# A minibinder interface on a WYL domain-containing protein

The target is a WYL domain-containing protein from Coriobacteriales, possibly a single domain of it. Its site is largely helical, with strand and loop residues alongside, and mixes nonpolar side chains with arginines and acidic groups.

Target sequence: MRGLVAEEVECRRPWRFEIEFDEGKAAPHGTTADELYDRVGAFVEPYGNVRVARGTWQVCEGADEFRAQPVALARLVRERWVMQSVRAITYCEDGVEGDYLDVVRRVSPRLICD

Starting minibinder, 91 residues: SEEEEEEEKIIQKKLDMILKVIKKYASPSKVKRYMELMEEFKEESKDADPEERKELFEDLLLILAQNRGLPKEIFKVMKKFKKIDEEEEQQ

Backbone model:
Amino acid sequence: MRGLVAEEVECRRPWRFEIEFDEGKAAPHGTTADELYDRVGAFVEPYGNVRVARGTWQVCEGADEFRAQPVALARLVRERWVMQSVRAITYCEDGVEGDYLDVVRRVSPRLICD
Amino acid sequence: SEEEEEEEKIIQKKLDMILKVIKKYASPSKVKRYMELMEEFKEESKDADPEERKELFEDLLLILAQNRGLPKEIFKVMKKFKKIDEEEEQQ
Repeated sequence: MRGLVAEEVECRRPWRFEIEFDEGKAAPHGTTADELYDRVGAFVEPYGNVRVARGTWQVCEGADEFRAQPVALARLVRERWVMQSVRAITYCEDGVEGDYLDVVRRVSPRLICD
Repeated sequence: SEEEEEEEKIIQKKLDMILKVIKKYASPSKVKRYMELMEEFKEESKDADPEERKELFEDLLLILAQNRGLPKEIFKVMKKFKKIDEEEEQQ
């Protein structure tokens, strides 16, 4: 098993994000929330995230937090299958929580679906 | 082309404004990383068409607007981008 955790002791505040999908928004597109969470995982885990709950991913020990969360989220919200069914995206960066959909509404409002 | 060079000048103005915000308001531990991102954006933008540049710039803003204490200042600067775009449309 991996024995490299010790060298990452100084980085003990993993960034994380939560995403919620609306079943009522997903059904018209022929998908379920469970399928959407699996797709999110396939999308963000290569950036350095691990799934810690149904709709929650955390930056892996030793991963580049900047790539794993802010870069991955910026790319994720460009996916129509995400934005068509999303209810909320919350990020936690160094203990500070934020509403990522609010960020998207202000920066790239054309990505927002109702 | 001449149109592409003008667009690069507009983006450079916006980047200079963002750089001031980063240096003044970003947490010290993240300033280096944000400046590295801005340099990556500049390098990628050299070969990008105008629509790709716009998307790259928006990705940069999405990334920067997550930082603790930084989103408010980024949003203020974005309001000023409207004025810059209007001035360039008058040329």

Structures and effects alike are computed by a prediction model, and none is confirmed by experiment. Each round makes one or more substitutions in the template, the best binder so far, and is compared with it.

## Binder helix 2 and the surface around target Phe66

Round 1 puts arginine in place of Leu37, which rests against target Phe66. Computed binding is about the same. The arginine keeps that contact, probably through its hydrocarbon stem, while bringing its positive charge near target Arg75. The template is unchanged.

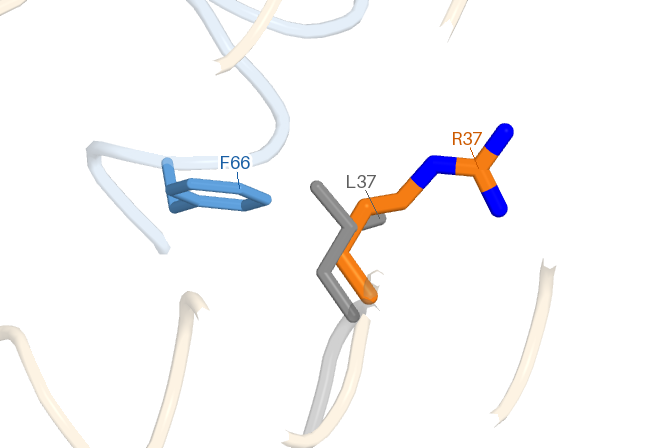
Arginine (orange) in place of binder Leu37 (gray), with target Phe66 (blue). Only one of the repeated predictions is pictured each time, with dashes for its possible hydrogen bonds; the discussion ignores those that don't recur across predictions.

Round 2 tries leucine in place of Glu40, the salt-bridge partner of target Arg67. By the model, the design is about as likely to bind, and the template stands. Leucine finds no lasting contact, which suggests that this bridge contributes little.

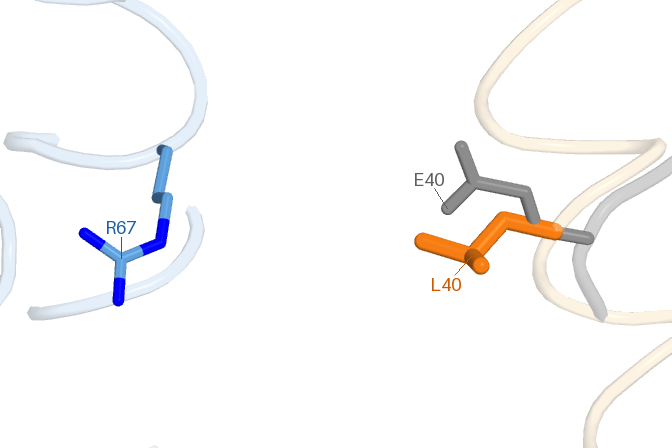
Leucine in place of binder Glu40, with target Arg67.

Round 3 sets leucine in place of Lys30, which lies against target Trp15 and pairs with target Glu93 and Asp94. Computed binding holds level, so lysine stays. Leucine meets target Phe66 instead, and this nonpolar contact may offset the lost charge pairs.

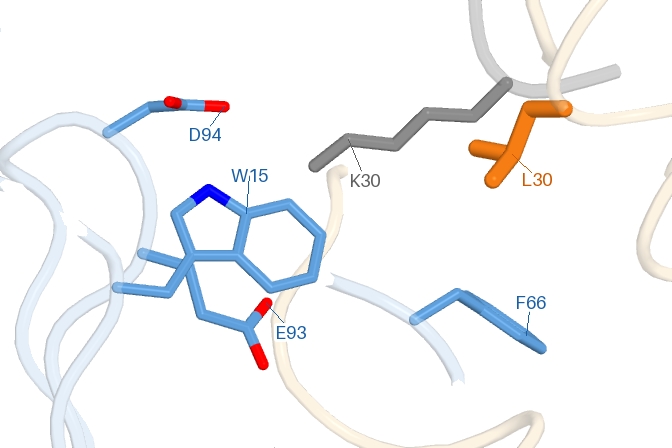
Leucine in place of binder Lys30, with target Trp15, Phe66, Glu93 and Asp94.

## Binder helix 3 and the adjoining loop

Round 4 combines histidine in place of Glu58, tyrosine in place of Ile63 and aspartate in place of Met78. Glu58 pairs with target Arg78 and Arg110 and hydrogen-bonds to Ser108; Ile63 meets target Phe66, Pro70 and Val71; Met78 meets target Val107. Computed binding goes down. His58 and Asp78 only graze the target, while Tyr63 contacts target Pro70, Val71 and Ala74 and hydrogen-bonds to Arg75. Lost salt bridges, added bulk or a charge beside valine could each be responsible.

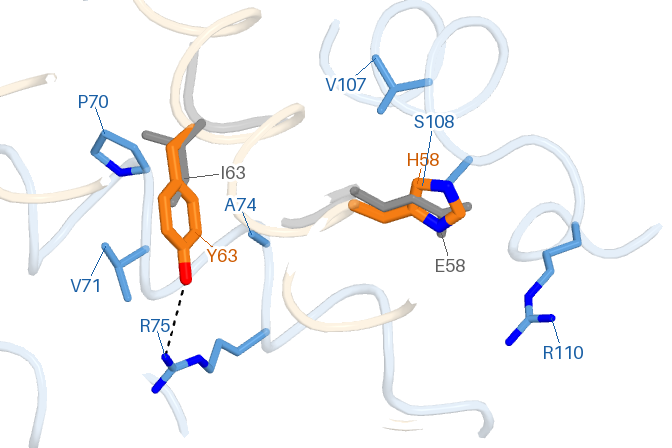
Tyrosine in place of binder Ile63 and histidine in place of Glu58, with target Pro70, Val71, Arg75 and Arg110.

Round 5 puts tryptophan in place of Leu62, which sits among target Ala74, Val103, Val104 and Val107. The design is less likely to bind, by the model. Tryptophan keeps those neighbours and adds target Tyr100 and Ser108, but binder Glu58 loses its links to target Ser108 and Arg110. Although salt bridges form elsewhere, the large ring probably shifts a helix that leucine lets sit closely.

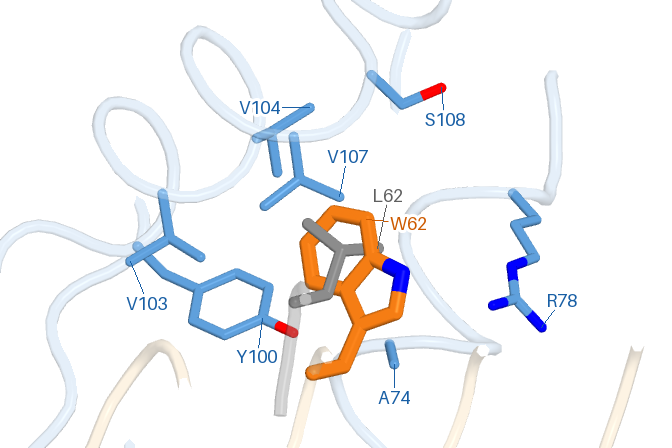
Tryptophan in place of binder Leu62, with target Ala74, Tyr100, Val103, Val104 and Val107.

Round 6 brings serine in place of Leu37, glycine in place of Glu55 and glutamate in place of Leu61. The original residues touch target Phe66, Arg78 and Val107, respectively. Computed binding falls. Ser37 and Glu61 scarcely reach their partners, and Gly55 keeps only a backbone hydrogen bond to target Arg78. Thinner packing is a plausible cause, as is glycine's tendency to loosen a helix.

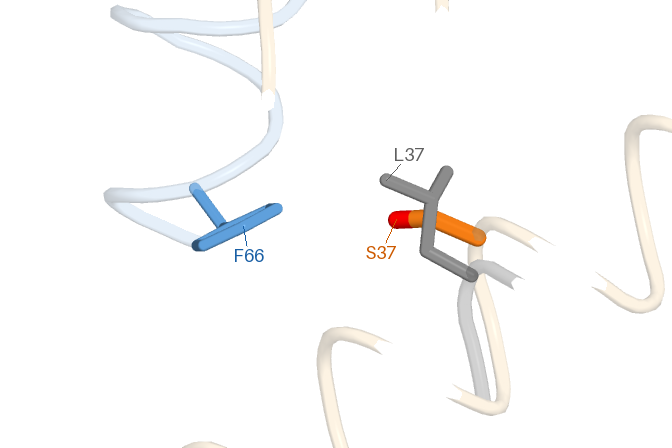
Serine in place of binder Leu37, with target Phe66.

Round 7 tries alanine in place of Arg68, a loop residue lying against target Val96. Computed binding goes up, and this design becomes the template. Alanine has no steady contact here, but binder Asp59 gains a salt bridge to target Arg75 and binder Gln66 a hydrogen bond to target Glu93. Removing a long, charged side chain may let the binder settle differently.

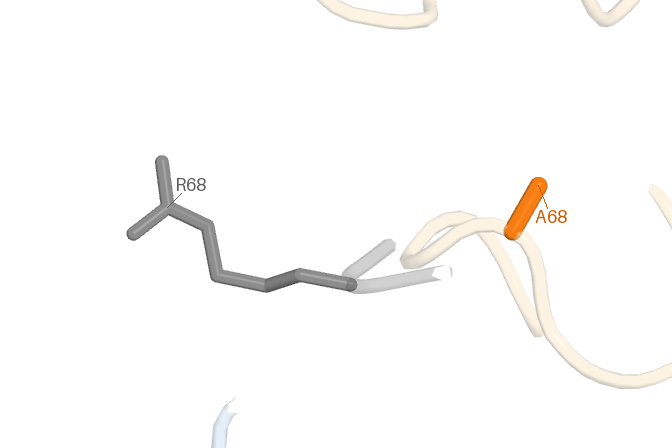
Alanine in place of binder Arg68, with the old binder laid onto the new pose and no target residue near enough to draw.

## The target's arginines and nearby nonpolar patches

Round 8 sets glutamine in place of Glu58, which bridges to target Arg78 and Arg110. Computed binding barely moves, and the template stands. Glutamine only brushes target Ser108, but binder Glu55 now pairs with target Arg78, perhaps covering for the missing charge.

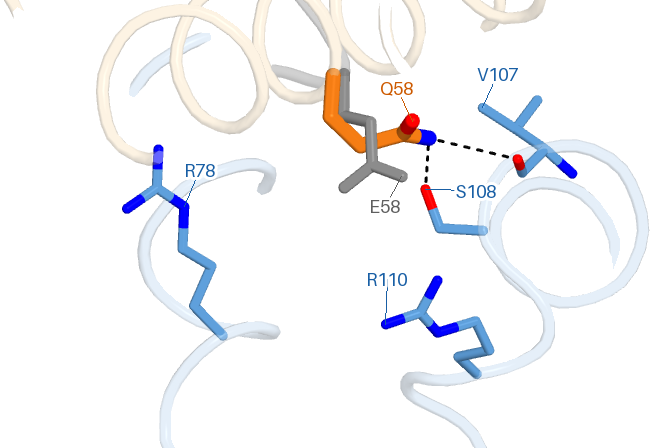
Glutamine in place of binder Glu58, with target Arg78, Ser108 and Arg110.

Round 9 combines threonine in place of Leu56, proline in place of Asp59 and lysine in place of Met78. Leu56 grazes target Arg75, Asp59 pairs with target Arg75 and Arg78, and Met78 now leans on target Arg106. By the model, the design is far less likely to bind. Thr56 makes no steady contact and Pro59 loses the salt bridges, though Lys78 hydrogen-bonds to the backbone of target Val107. Proline, which removes the charge and can distort a helix, is the likeliest cause, but it is not tested alone.

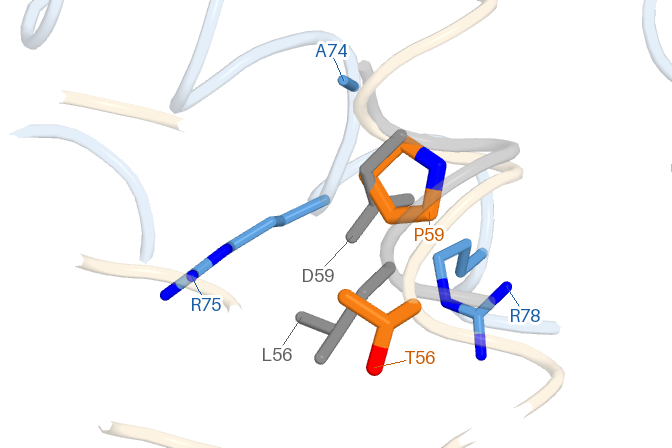
Proline in place of binder Asp59 and threonine in place of Leu56, with target Ala74, Arg75 and Arg78.

Round 10 puts isoleucine in place of Lys54, aspartate in place of Ile63 and methionine in place of Phe81. Lys54 lies near the like-charged target Arg110, Ile63 covers target Pro70 and Val71, and Phe81 touches target Val107. Computed binding goes down sharply. Ile54 and Met81 hold no contact, while Asp63 remains against target Pro70 and Val71. Pressing a carboxylate onto that nonpolar patch is probably costly, and losing the aromatic contact may add to the cost.

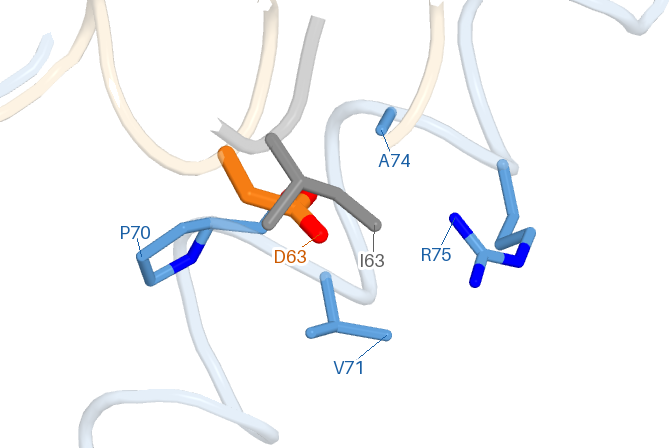
Aspartate in place of binder Ile63, with target Pro70, Val71, Ala74 and Arg75.

Round 11 tries lysine in place of Arg33, which pairs with target Asp64 and rests on target Phe66. Computed binding is essentially unchanged, as is the template. Lysine reproduces both contacts, so either long, positive side chain seems to serve.

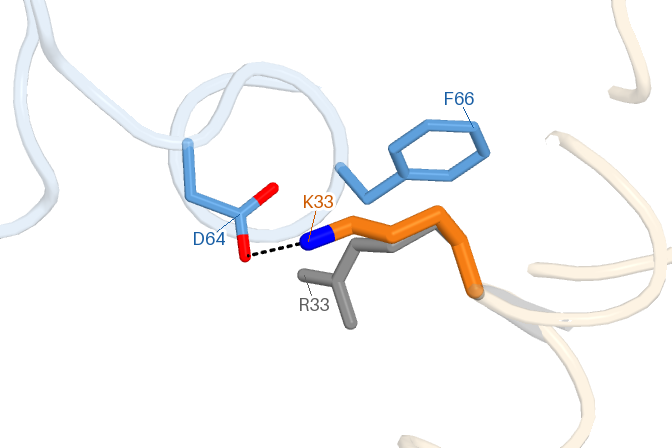
Lysine in place of binder Arg33, with target Asp64 and Phe66.

Round 12 brings asparagine in place of Glu40, asparagine in place of Asp59 and valine in place of Phe75. Glu40 pairs with target Arg67 and Asp59 with target Arg75 and Arg78, while Phe75 lies along target Arg106. The design is less likely to bind, by the model. Those salt bridges disappear, although Asn59 still touches target Arg78 and Val75 target Arg106. Since Glu40 proves dispensable in round 2, suspicion falls more on the lost charge of Asp59 or the smaller Val75.

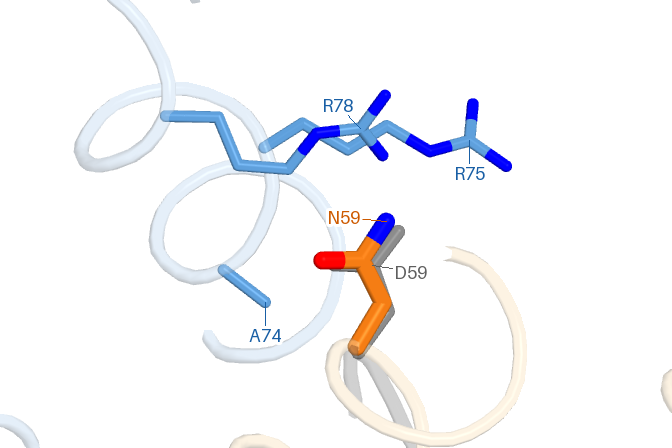
Asparagine in place of binder Asp59, with target Ala74, Arg75 and Arg78.

## The target's aromatic residues

Round 13 combines glycine in place of Ile63, phenylalanine in place of Gln66 and glycine in place of Asn67. Ile63 covers target Pro70 and Val71; Gln66 sits among target Pro70, Tyr91 and Tyr100 and hydrogen-bonds to Glu93; Asn67 brushes target Tyr91 and Glu93. Computed binding goes down. The new ring reaches further, to target Trp15, Gln69 and Leu73, but gives up that hydrogen bond, and the glycines make only faint contact. Lost isoleucine packing and a more flexible backbone may outweigh anything the ring adds.

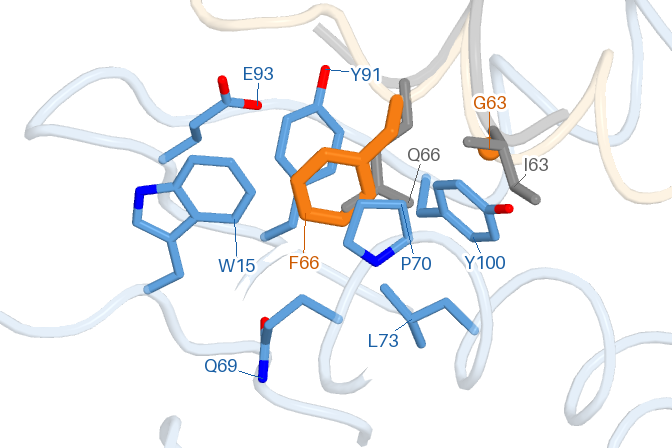
Phenylalanine in place of binder Gln66 and glycine in place of Ile63, with target Trp15, Pro70, Tyr91 and Tyr100.

Round 14 sets lysine in place of Arg33, phenylalanine in place of Tyr34 and asparagine in place of Met78. Arg33 and Tyr34 touch target Phe66, Arg33 also pairs with target Asp64, and Met78 meets target Arg106. The design is more likely to bind, by the model, and all three substitutions enter the template. Lys33 and Phe34 stay on target Phe66, the bridge to Asp64 lapses, and Asn78 hydrogen-bonds to the backbone of target Val107. Binder Glu58 also regains its bond to target Ser108. Lys33 alone is neutral in round 11, so the gain may come from the other substitutions or the combination.

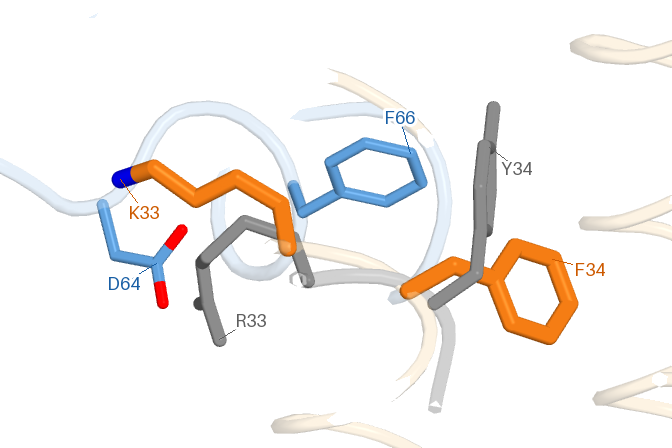
Lysine in place of binder Arg33 and phenylalanine in place of Tyr34, with target Asp64 and Phe66.

## Binder helices 3 and 4 against the target's helices

Round 15 puts asparagine in place of Asp59, this time alone. The aspartate touches target Ala74 and pairs with target Arg75 and Arg78. Computed binding drops steeply. Asparagine still meets target Ala74 and hydrogen-bonds to Arg78, but forms no salt bridge. Because the side chains are nearly the same size, the negative charge appears to be what matters.

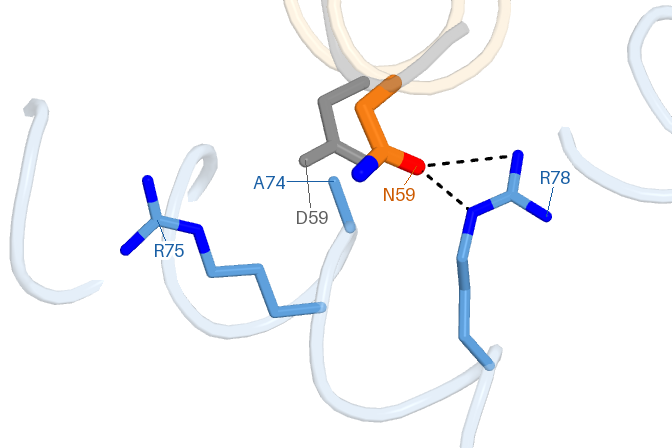
Asparagine in place of binder Asp59, beside target Ala74, Arg75 and Arg78.

Round 16 tries histidine in place of Pro71, a helix 4 residue with no stable target contact. Computed binding rises, and the template takes the substitution. Histidine only skims target Tyr91 and Val103, while binder Lys30 and Lys33 gain salt bridges to target Asp94 and Asp64, respectively. Some packing is lost elsewhere, and the contacts do not clearly explain the gain.

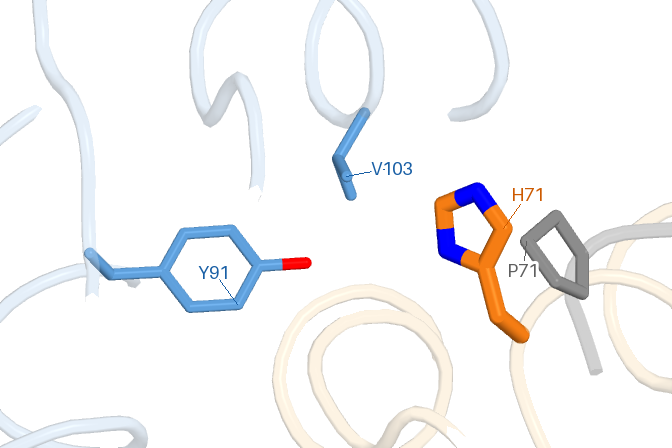
Histidine in place of binder Pro71, with target Tyr91 and Val103 and the old binder laid onto the new pose.

Round 17 combines glutamine in place of Glu7, phenylalanine in place of Leu37 and glutamine in place of Glu58. Glu7 has no steady partner, Leu37 touches target Phe66, and Glu58 engages target Arg78, Arg110 and Ser108. By the model, the design is much less likely to bind. Gln7 stays out of contact, Phe37 adds target Val71, and Gln58 keeps only the hydrogen bond to target Ser108. Glutamine at 58 is tolerated in round 8, so either its lost charge matters more in this template or the accompanying substitutions contribute.

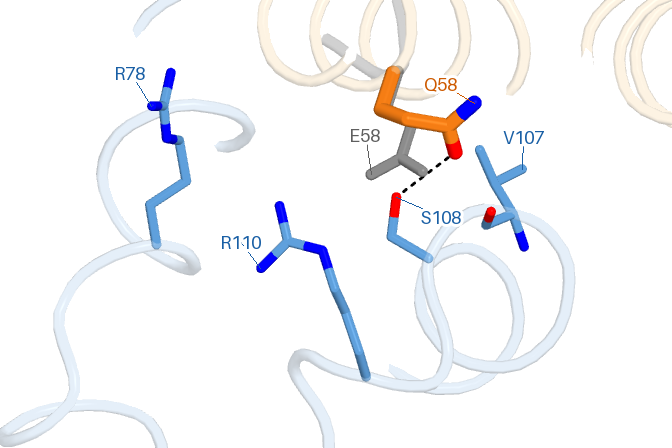
Glutamine in place of binder Glu58, beside target Arg78, Val107, Ser108 and Arg110.

Round 18 sets tyrosine in place of Asn78, which in this template only grazes target Arg106 and Val107. Computed binding goes down by a large margin. Tyrosine presses against target Val107, while binder Glu58 and Asn67 lose their hydrogen bonds to target Ser108 and Glu93. The rigid ring may make its contact by displacing the rest of the interface.

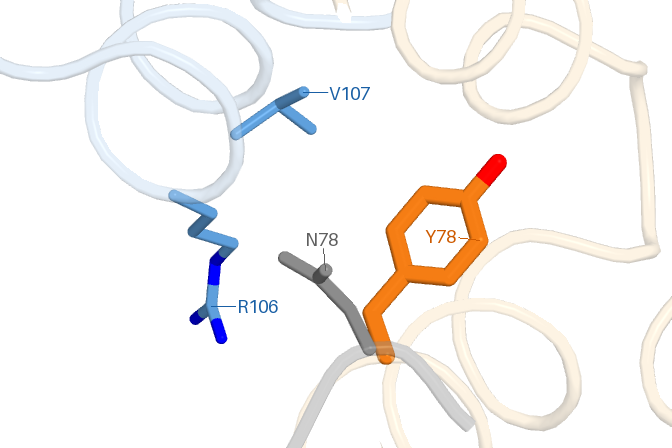
Tyrosine in place of binder Asn78, with target Arg106 and Val107.

## The whole interface

The best design is the template from round 16, which carries Lys33, Phe34, Ala68, His71 and Asn78. By the model, it is far more likely to bind than the starting design, and its interface is predicted with confidence.

Final sequence: SEEEEEEEKIIQKKLDMILKVIKKYASPSKVKKFMELMEEFKEESKDADPEERKELFEDLLLILAQNAGLHKEIFKVNKKFKKIDEEEEQQ

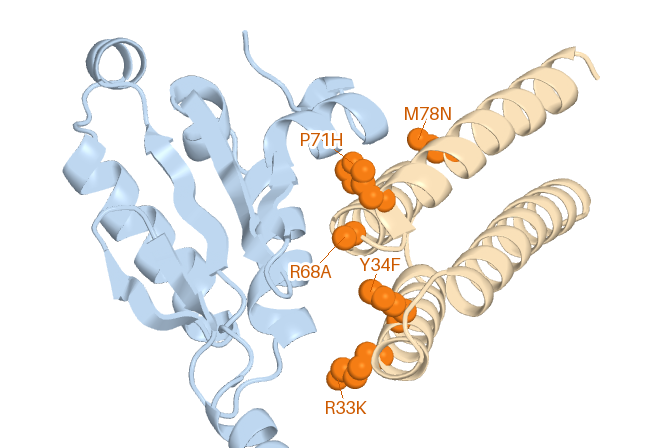
The final complex, with the target pale blue, the binder pale orange and side chains that differ from the start as orange spheres.

The predictions favor a binder whose helix 3 offers acidic groups to the target's arginines and moderately sized nonpolar side chains to the patches beside them. The clearest preference is a negative charge at binder position 59, facing target Arg75 and Arg78. Leucine at 62 suits the target's alanine and valine cluster. Combined substitutions also point, less firmly, to Ile63 on target Pro70 and Val71, Leu61 on target Val107, and Glu58 near target Arg78 and Arg110.

Around this core, binder Gln66 and Asn67 hydrogen-bond to target Glu93, and Phe75 covers target Val103 and Arg106. The model prefers alanine to arginine at 68, where it finally touches target Val96, and histidine to proline at 71. Helix 2 surrounds target Phe66 and tolerates the single substitutions tried at 30, 33, 37 and 40.

The predictions disfavor neutralizing binder position 59 or placing a large ring at 62 or 78. Designs with carboxylates against nonpolar patches, or with glycine or proline in helix 3, also fare worse. A side chain that touches more of the target does not by itself raise computed binding.